The target was a LytTR family DNA-binding domain-containing protein from Clostridioides difficile.

Target sequence: MKIHVEQGINCDDIEITIKCSALDNNIEKIISLLSIPLLDIKGKKSGEIYKLNVCDILYFETVGNKTFAYYEDDVFEIDLKIYKLSKLLANTSFSRISKSMILNMDYIKSIKYHRH

Starting minibinder sequence: EDELEEVPMTPEVRRDVEEMLRYAEEAMRLAREIERYVRAGDRAAIFLYVFARAVLEEAEEFLKRPSAGHKSVLRFAKRAVRELRRFIEEMRQ

The predicted pose of the binder on its target:
């Protein structure tokens, strides 16, 4: 695997080019891993603001006018509308399955693995 | 601000929505079969219950206002049924 980094004044955004013979599960996982760390999603819990580790979120749910992110043992309120979340998560394991809910489809894999 | 575009209720869309509803109702029926695991705090059961609830809610919304993405929600409803059946089968062992 070759990694080439080029830095310049005219680079407004990070650009990543992946050259491969086939788009397989390994490449898709690399794309997902690269996309998630660039997400800037903050949540509120008990009056404090945290930068959320998105890959640990099980699902997002809108209740009323508020959006919540559910971790295994924690819940955070997010100051983002679900349609903006859907756009931010477009290239990740998250899928919007309703007007009110976005699920982490990788959690289904985790469930199966842990029970055996 | 809603990102889901409405689509006309063509015969194809109606078939997909009706199929989606059948799978979503089955998923919710199966989710009720695992309620004791949900109450016990089983994390897989909780996720599957939430999954079934979400696909049923969306199927009911599609009956009222069909929108783009109905084929994806149909796939999710079918997946919810498959995963719930697998969970129930594993619990019977």
């Amino acid at each position: 695997m070759k990694i080439h980094v080029e830095q310049g004044i005219n680079c407004d955004d990070i650009e990543i080019t992946i050259k491969c013979s086939a788009l397989d599960n390994n490449i898709e996982k690399i794309i997902s891993l690269l996309s998630i760390p660039l997400l800037d999603i903050k949540g509120k819990k008990s009056g404090e603001i945290y930068k959320l580790n998105v890959c640990d979120i099980l699902y997002f749910e809108t209740v009323g006018n508020k959006t919540f992110a559910y971790y295994e043992d924690d819940v955070f309120e997010i100051d983002l509308k679900i349609y903006k979340l859907s756009k931010l998560l477009a290239n990740t394991s998250f899928s919007r399955i309703s007007k009110s809910m976005i699920l982490n489809m990788d959690y289904i894999k985790s469930i199966k693995y842990h029970r055996h | 601000e809603d990102e889901l575009e409405e689509v006309p209720m063509t015969p194809e869309v109606r078939r997909d929505v009706e199929e989606m509803l059948r799978y979503a109702e089955e998923a919710m029926r199966l989710a009720r079969e695992i309620e004791r695991y949900v109450r016990a705090g089983d994390r897989a059961a909780i996720f599957l219950y939430v999954f079934a609830r979400a696909v049923l809610e969306e199927a009911e919304e599609f009956l009222k206002r069909p929108s783009a993405g109905h084929k994806s929600v149909l796939r999710f409803a079918k997946r919810a049924v498959r995963e719930l059946r697998r969970f129930i089968e594993e619990m019977r062992q």

All structures and binding effects described here came from computation, not from measurement.

## Variant 1: V73Y

V73Y improved predicted binding and was carried forward. In binder helix 3, valine had only grazed target I97, whereas tyrosine packed against it and hydrogen-bonded to the backbone of target R96. The gain probably came from a side chain long enough to reach this target strand, with a polar tip able to engage its main chain.

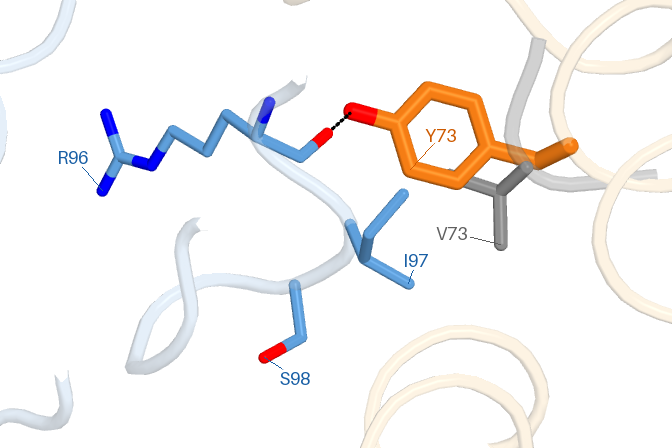
V73Y beside target R96, I97 and S98, with the old side chain in gray, the new one in orange and target residues in blue. Here and below, any dashes link polar atoms that lie close in one sampled model; a bond that most other predictions lack is treated as absent in the text.

## Variant 2: Y73R

With Y73R, predicted binding was essentially unchanged, and tyrosine was retained. Arginine also lay against target I97 and formed hydrogen bonds to the backbone of both R96 and I97. An aromatic ring thus appeared dispensable when another long side chain supplied nonpolar contact and a hydrogen-bond donor.

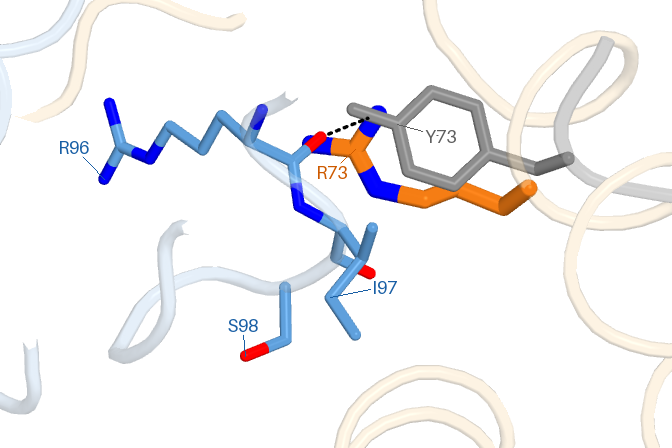
Y73R with target R96, I97 and S98.

## Variant 3: E57T

The calculation disfavored E57T, which was not kept. The glutamate, in binder helix 2, had made only marginal contact with target S100, and the threonine variant could not be placed reliably on the target. Threonine's β-branched side chain suits helices less well than glutamate, which may have contributed, but the contacts alone did not explain the loss.

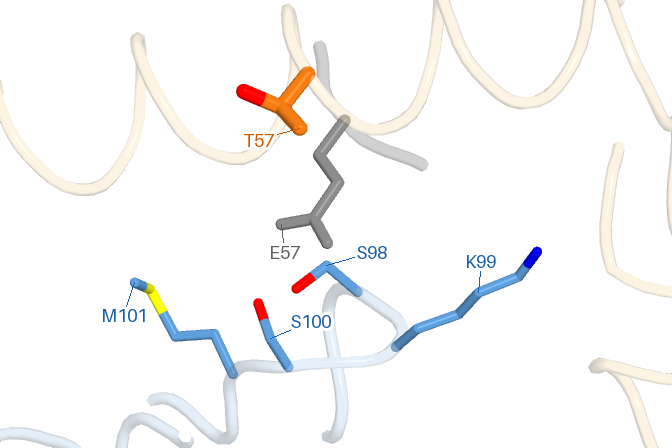
E57T near target S98, K99, S100 and M101.

## Variant 4: R53K

R53K weakened the modelled interaction, so arginine stayed. Binder R53, in helix 2, had formed a salt bridge with target E61; with lysine, no dependable model of the complex emerged. Because the charge was preserved, the site may have relied on arginine's longer reach or its broad, hydrogen-bonding guanidinium group.

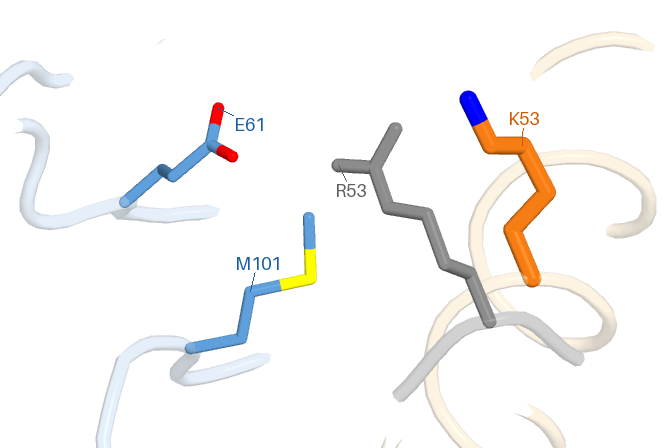
R53K with target E61 and M101.

## Variant 5: F51L

Predicted binding was much weaker with F51L, and the substitution was discarded. From binder helix 2, phenylalanine had nestled among target I97, L103, M105 and I108. The leucine variant had no well-defined binding arrangement. Leucine is also hydrophobic, but it probably lacked the size and flat surface needed to span this patch.

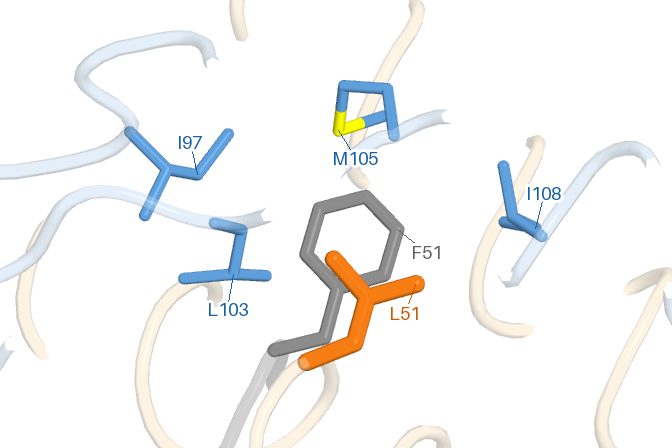
F51L among target I97, L103, M105 and I108.

## Variant 6: E83D

E83D made little difference to predicted binding and was not adopted. The glutamate in binder helix 3 had rested on target I108, while the shorter aspartate made no persistent target contact. Other contacts were redistributed: binder L48 took up contact with target I108 as binder F51 lost it, and binder V55 reached target I97. The contact made by E83 itself seemed to contribute little.

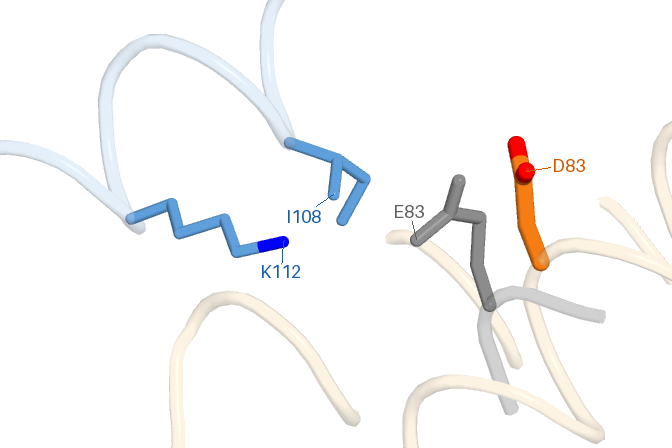
E83D near target I108 and K112.

## Variant 7: A44R

A44R made the modelled interaction much stronger and joined V73Y in the best design so far. Alanine, in binder helix 2, had touched target I111. Arginine instead lay along target I108, K109 and S110 and hydrogen-bonded to the I108 backbone. The binder also shifted, so that its R43 met target Y107 and lost a salt bridge to target D73. The new backbone anchor plausibly helped, although its effect could not be separated from that of the repositioning.

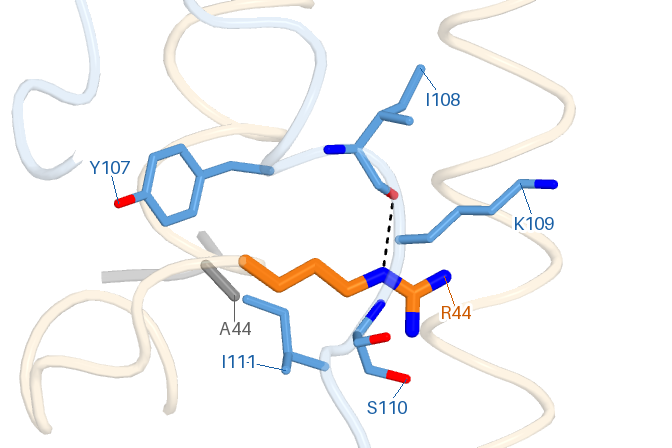
A44R alongside target Y107, I108, K109, S110 and I111.

## Variant 8: R44D

Predicted binding was about the same after R44D, and arginine remained in place. The binder moved again, and arginine's contacts with target I108 through S110 were replaced: aspartate hydrogen-bonded to target Y107 and the K112 backbone, and contacted I111. Tolerance of this charge reversal suggested that hydrogen bonding to the target main chain mattered more here than positive charge.

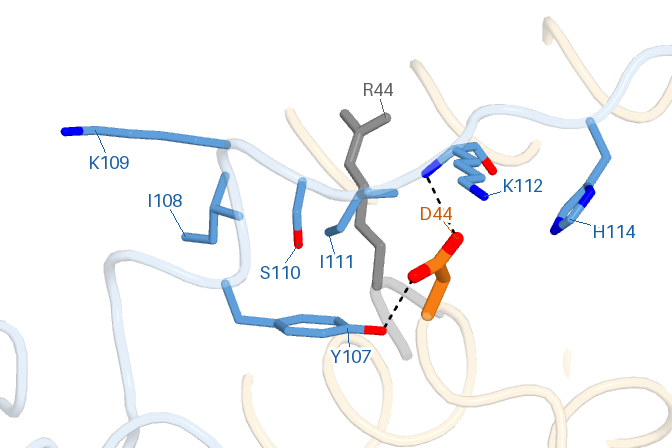
R44D with target Y107 through K112 and H114.

## Variant 9: V50P

V50P was strongly disfavored by the calculation and was dropped. Valine had packed against target Y59 and L103 from within binder helix 2, and the proline variant yielded no trustworthy complex. Proline lacks the amide hydrogen needed for helical hydrogen bonding, so it probably distorted the main binding helix immediately beside binder F51.

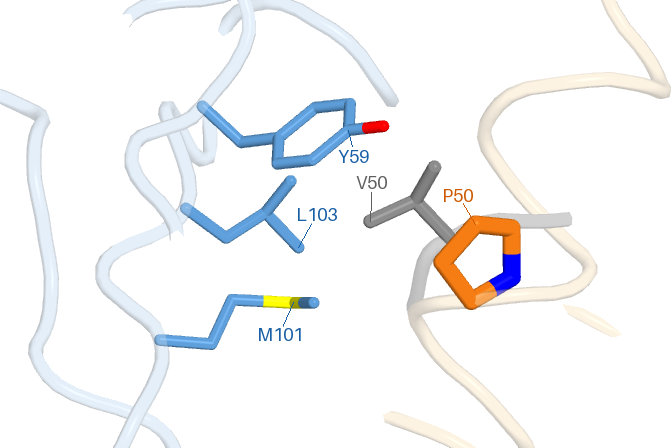
V50P facing target Y59, M101 and L103.

## Variant 10: E61D

The binder substitution E61D left predicted binding effectively unchanged, and glutamate was kept. At this helix 2 position, glutamate had both packed against target K99 and formed a salt bridge with it. Aspartate preserved only the salt bridge, suggesting that negative charge was sufficient and the extra methylene group added little.

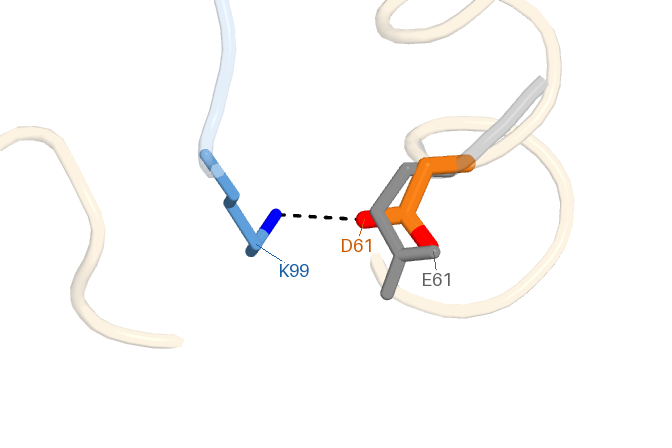
Binder E61D next to target K99.

## Variant 11: R44E

R44E sharply reduced predicted binding and was rejected. Glutamate contacted target I111 and formed a salt bridge with R115, but lost arginine's hold on target I108 through S110. Binder V50 and F51 also lost contact with target L103 and I108, respectively. Since aspartate had been tolerated, negative charge alone was an unlikely cause. A more consistent explanation was that glutamate, unlike arginine and aspartate, made no hydrogen bond to the target backbone.

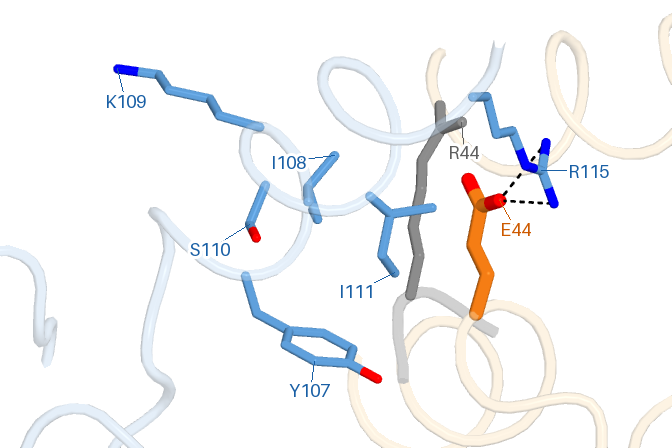
R44E with target Y107 through I111 and R115.

## Variant 12: F51L

F51L, now made in the design carrying A44R+V73Y, again greatly weakened the modelled interaction and was set aside. Binder F51 had still occupied the patch formed by target I97, L103, M105 and I108, and with leucine the binder's placement was once more uncertain. The contacts added by binder R44 apparently could not compensate for losing the ring.

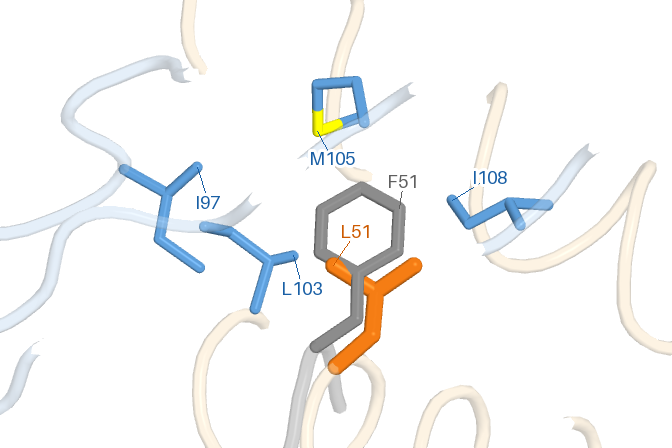
F51L with target I97, L103, M105 and I108.

## Variant 13: Y73F

Predicted binding fell steeply with Y73F, so tyrosine was retained. Phenylalanine still lay against target I97 but, lacking the hydroxyl, could not hydrogen-bond to the R96 backbone. Farther away, binder R44 lost its contacts with target I108 and K109. Together with the tolerance of arginine at position 73, this suggested that a polar tip helped hold the binder in register.

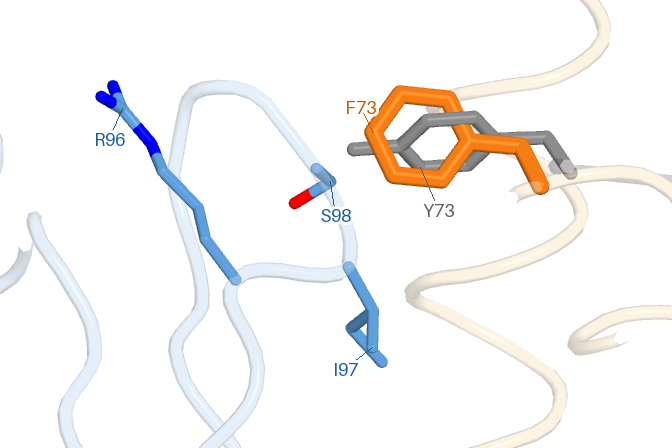
Y73F beside target R96, I97 and S98.

## Variant 14: F76Q

The calculation neither favored nor disfavored F76Q, and the best design so far stood. Glutamine contacted target I97 from binder helix 3, as phenylalanine had, so a ring seemed unnecessary here. Binder Y73 lost its hydrogen bond to the target R96 backbone, while binder D2 gained a salt bridge with R96. These changes may have offset each other; in any case, the Y73 bond was not essential in every setting.

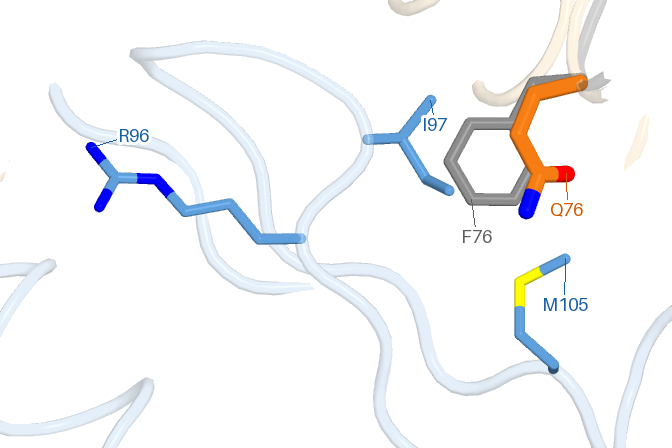
F76Q near target R96, I97 and M105.

## Variant 15: F47A

F47A strengthened predicted binding and was carried forward with A44R+V73Y. Phenylalanine, in binder helix 2, had contacted target L103, N104, M105, Y107 and I108, whereas alanine touched L58 and Y107. Nearby, binder R44 gained a hydrogen bond to the target K109 backbone, binder L48 reached target I108, and binder R43 switched its salt bridge from target E72 to D73. Despite its extensive contacts, the bulky ring may have kept its neighbors from settling against the target.

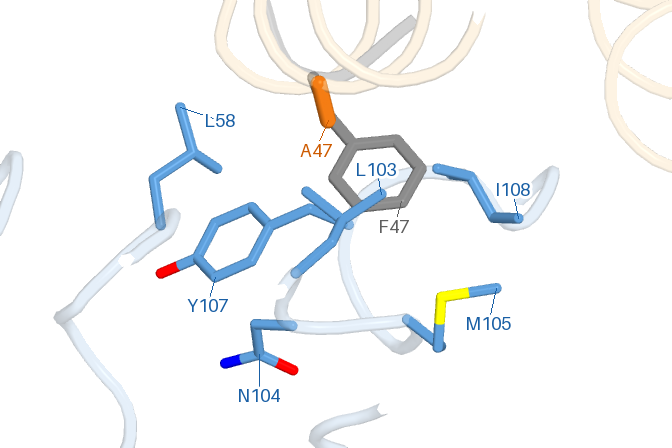
F47A with target L58, L103, N104, M105, Y107 and I108.

## Variant 16: Y73W

The modelled interaction became much weaker with Y73W, which was not retained. Tryptophan packed against target I97 and S98 but did not reproduce tyrosine's hydrogen bond to the R96 backbone. Binder I46 and A47 also lost contact with target L58, and binder R43 lost its salt bridge to target D73. The larger ring probably held its hydrogen-bond donor in an unsuitable position and disturbed the fit of helix 2.

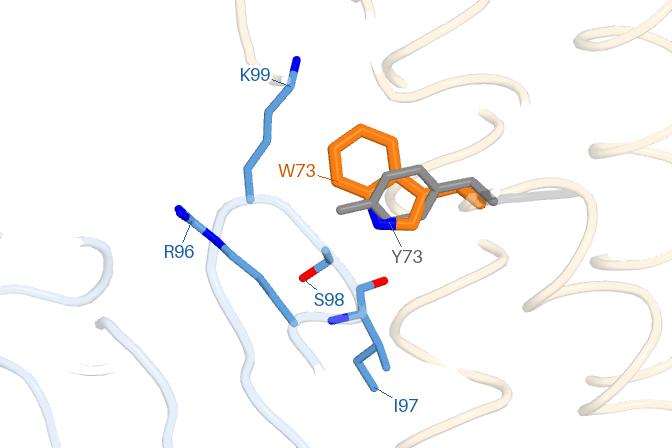
Y73W beside target R96, I97, S98 and K99.

## Final design and target preferences

The best design overall carried A44R+F47A+V73Y. Its predicted binding was much stronger than that of the starting design, and its interface was modelled with confidence.

Final sequence: EDELEEVPMTPEVRRDVEEMLRYAEEAMRLAREIERYVRAGDRRAIALYVFARAVLEEAEEFLKRPSAGHKSYLRFAKRAVRELRRFIEEMRQ

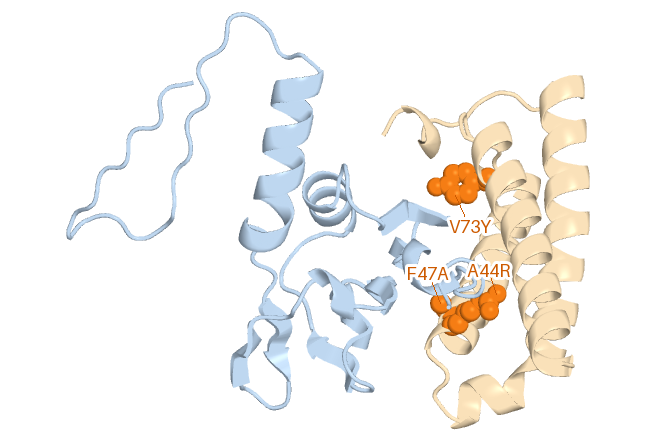
The final complex, with the target in pale blue, the binder in pale orange and the side chains of A44R+F47A+V73Y as orange spheres.

The predictions favored a hydrophobic center on binder helix 2, with F51 covering target I97, L103, M105 and I108, V50 against target Y59 and M101, and a small alanine at position 47. Around this center, they favored side chains that hydrogen-bonded to the target backbone: arginine or aspartate at binder position 44, and tyrosine or arginine at 73. Arginine was preferred at binder position 53, opposite target E61, while either acidic residue at binder position 61 paired with target K99. Binder positions 76 and 83 tolerated glutamine and aspartate, respectively.

The substitutions to avoid, according to the calculations, were leucine at binder position 51, proline at 50, glutamate at 44, and phenylalanine or tryptophan at 73, with smaller penalties for lysine at 53 and threonine at 57.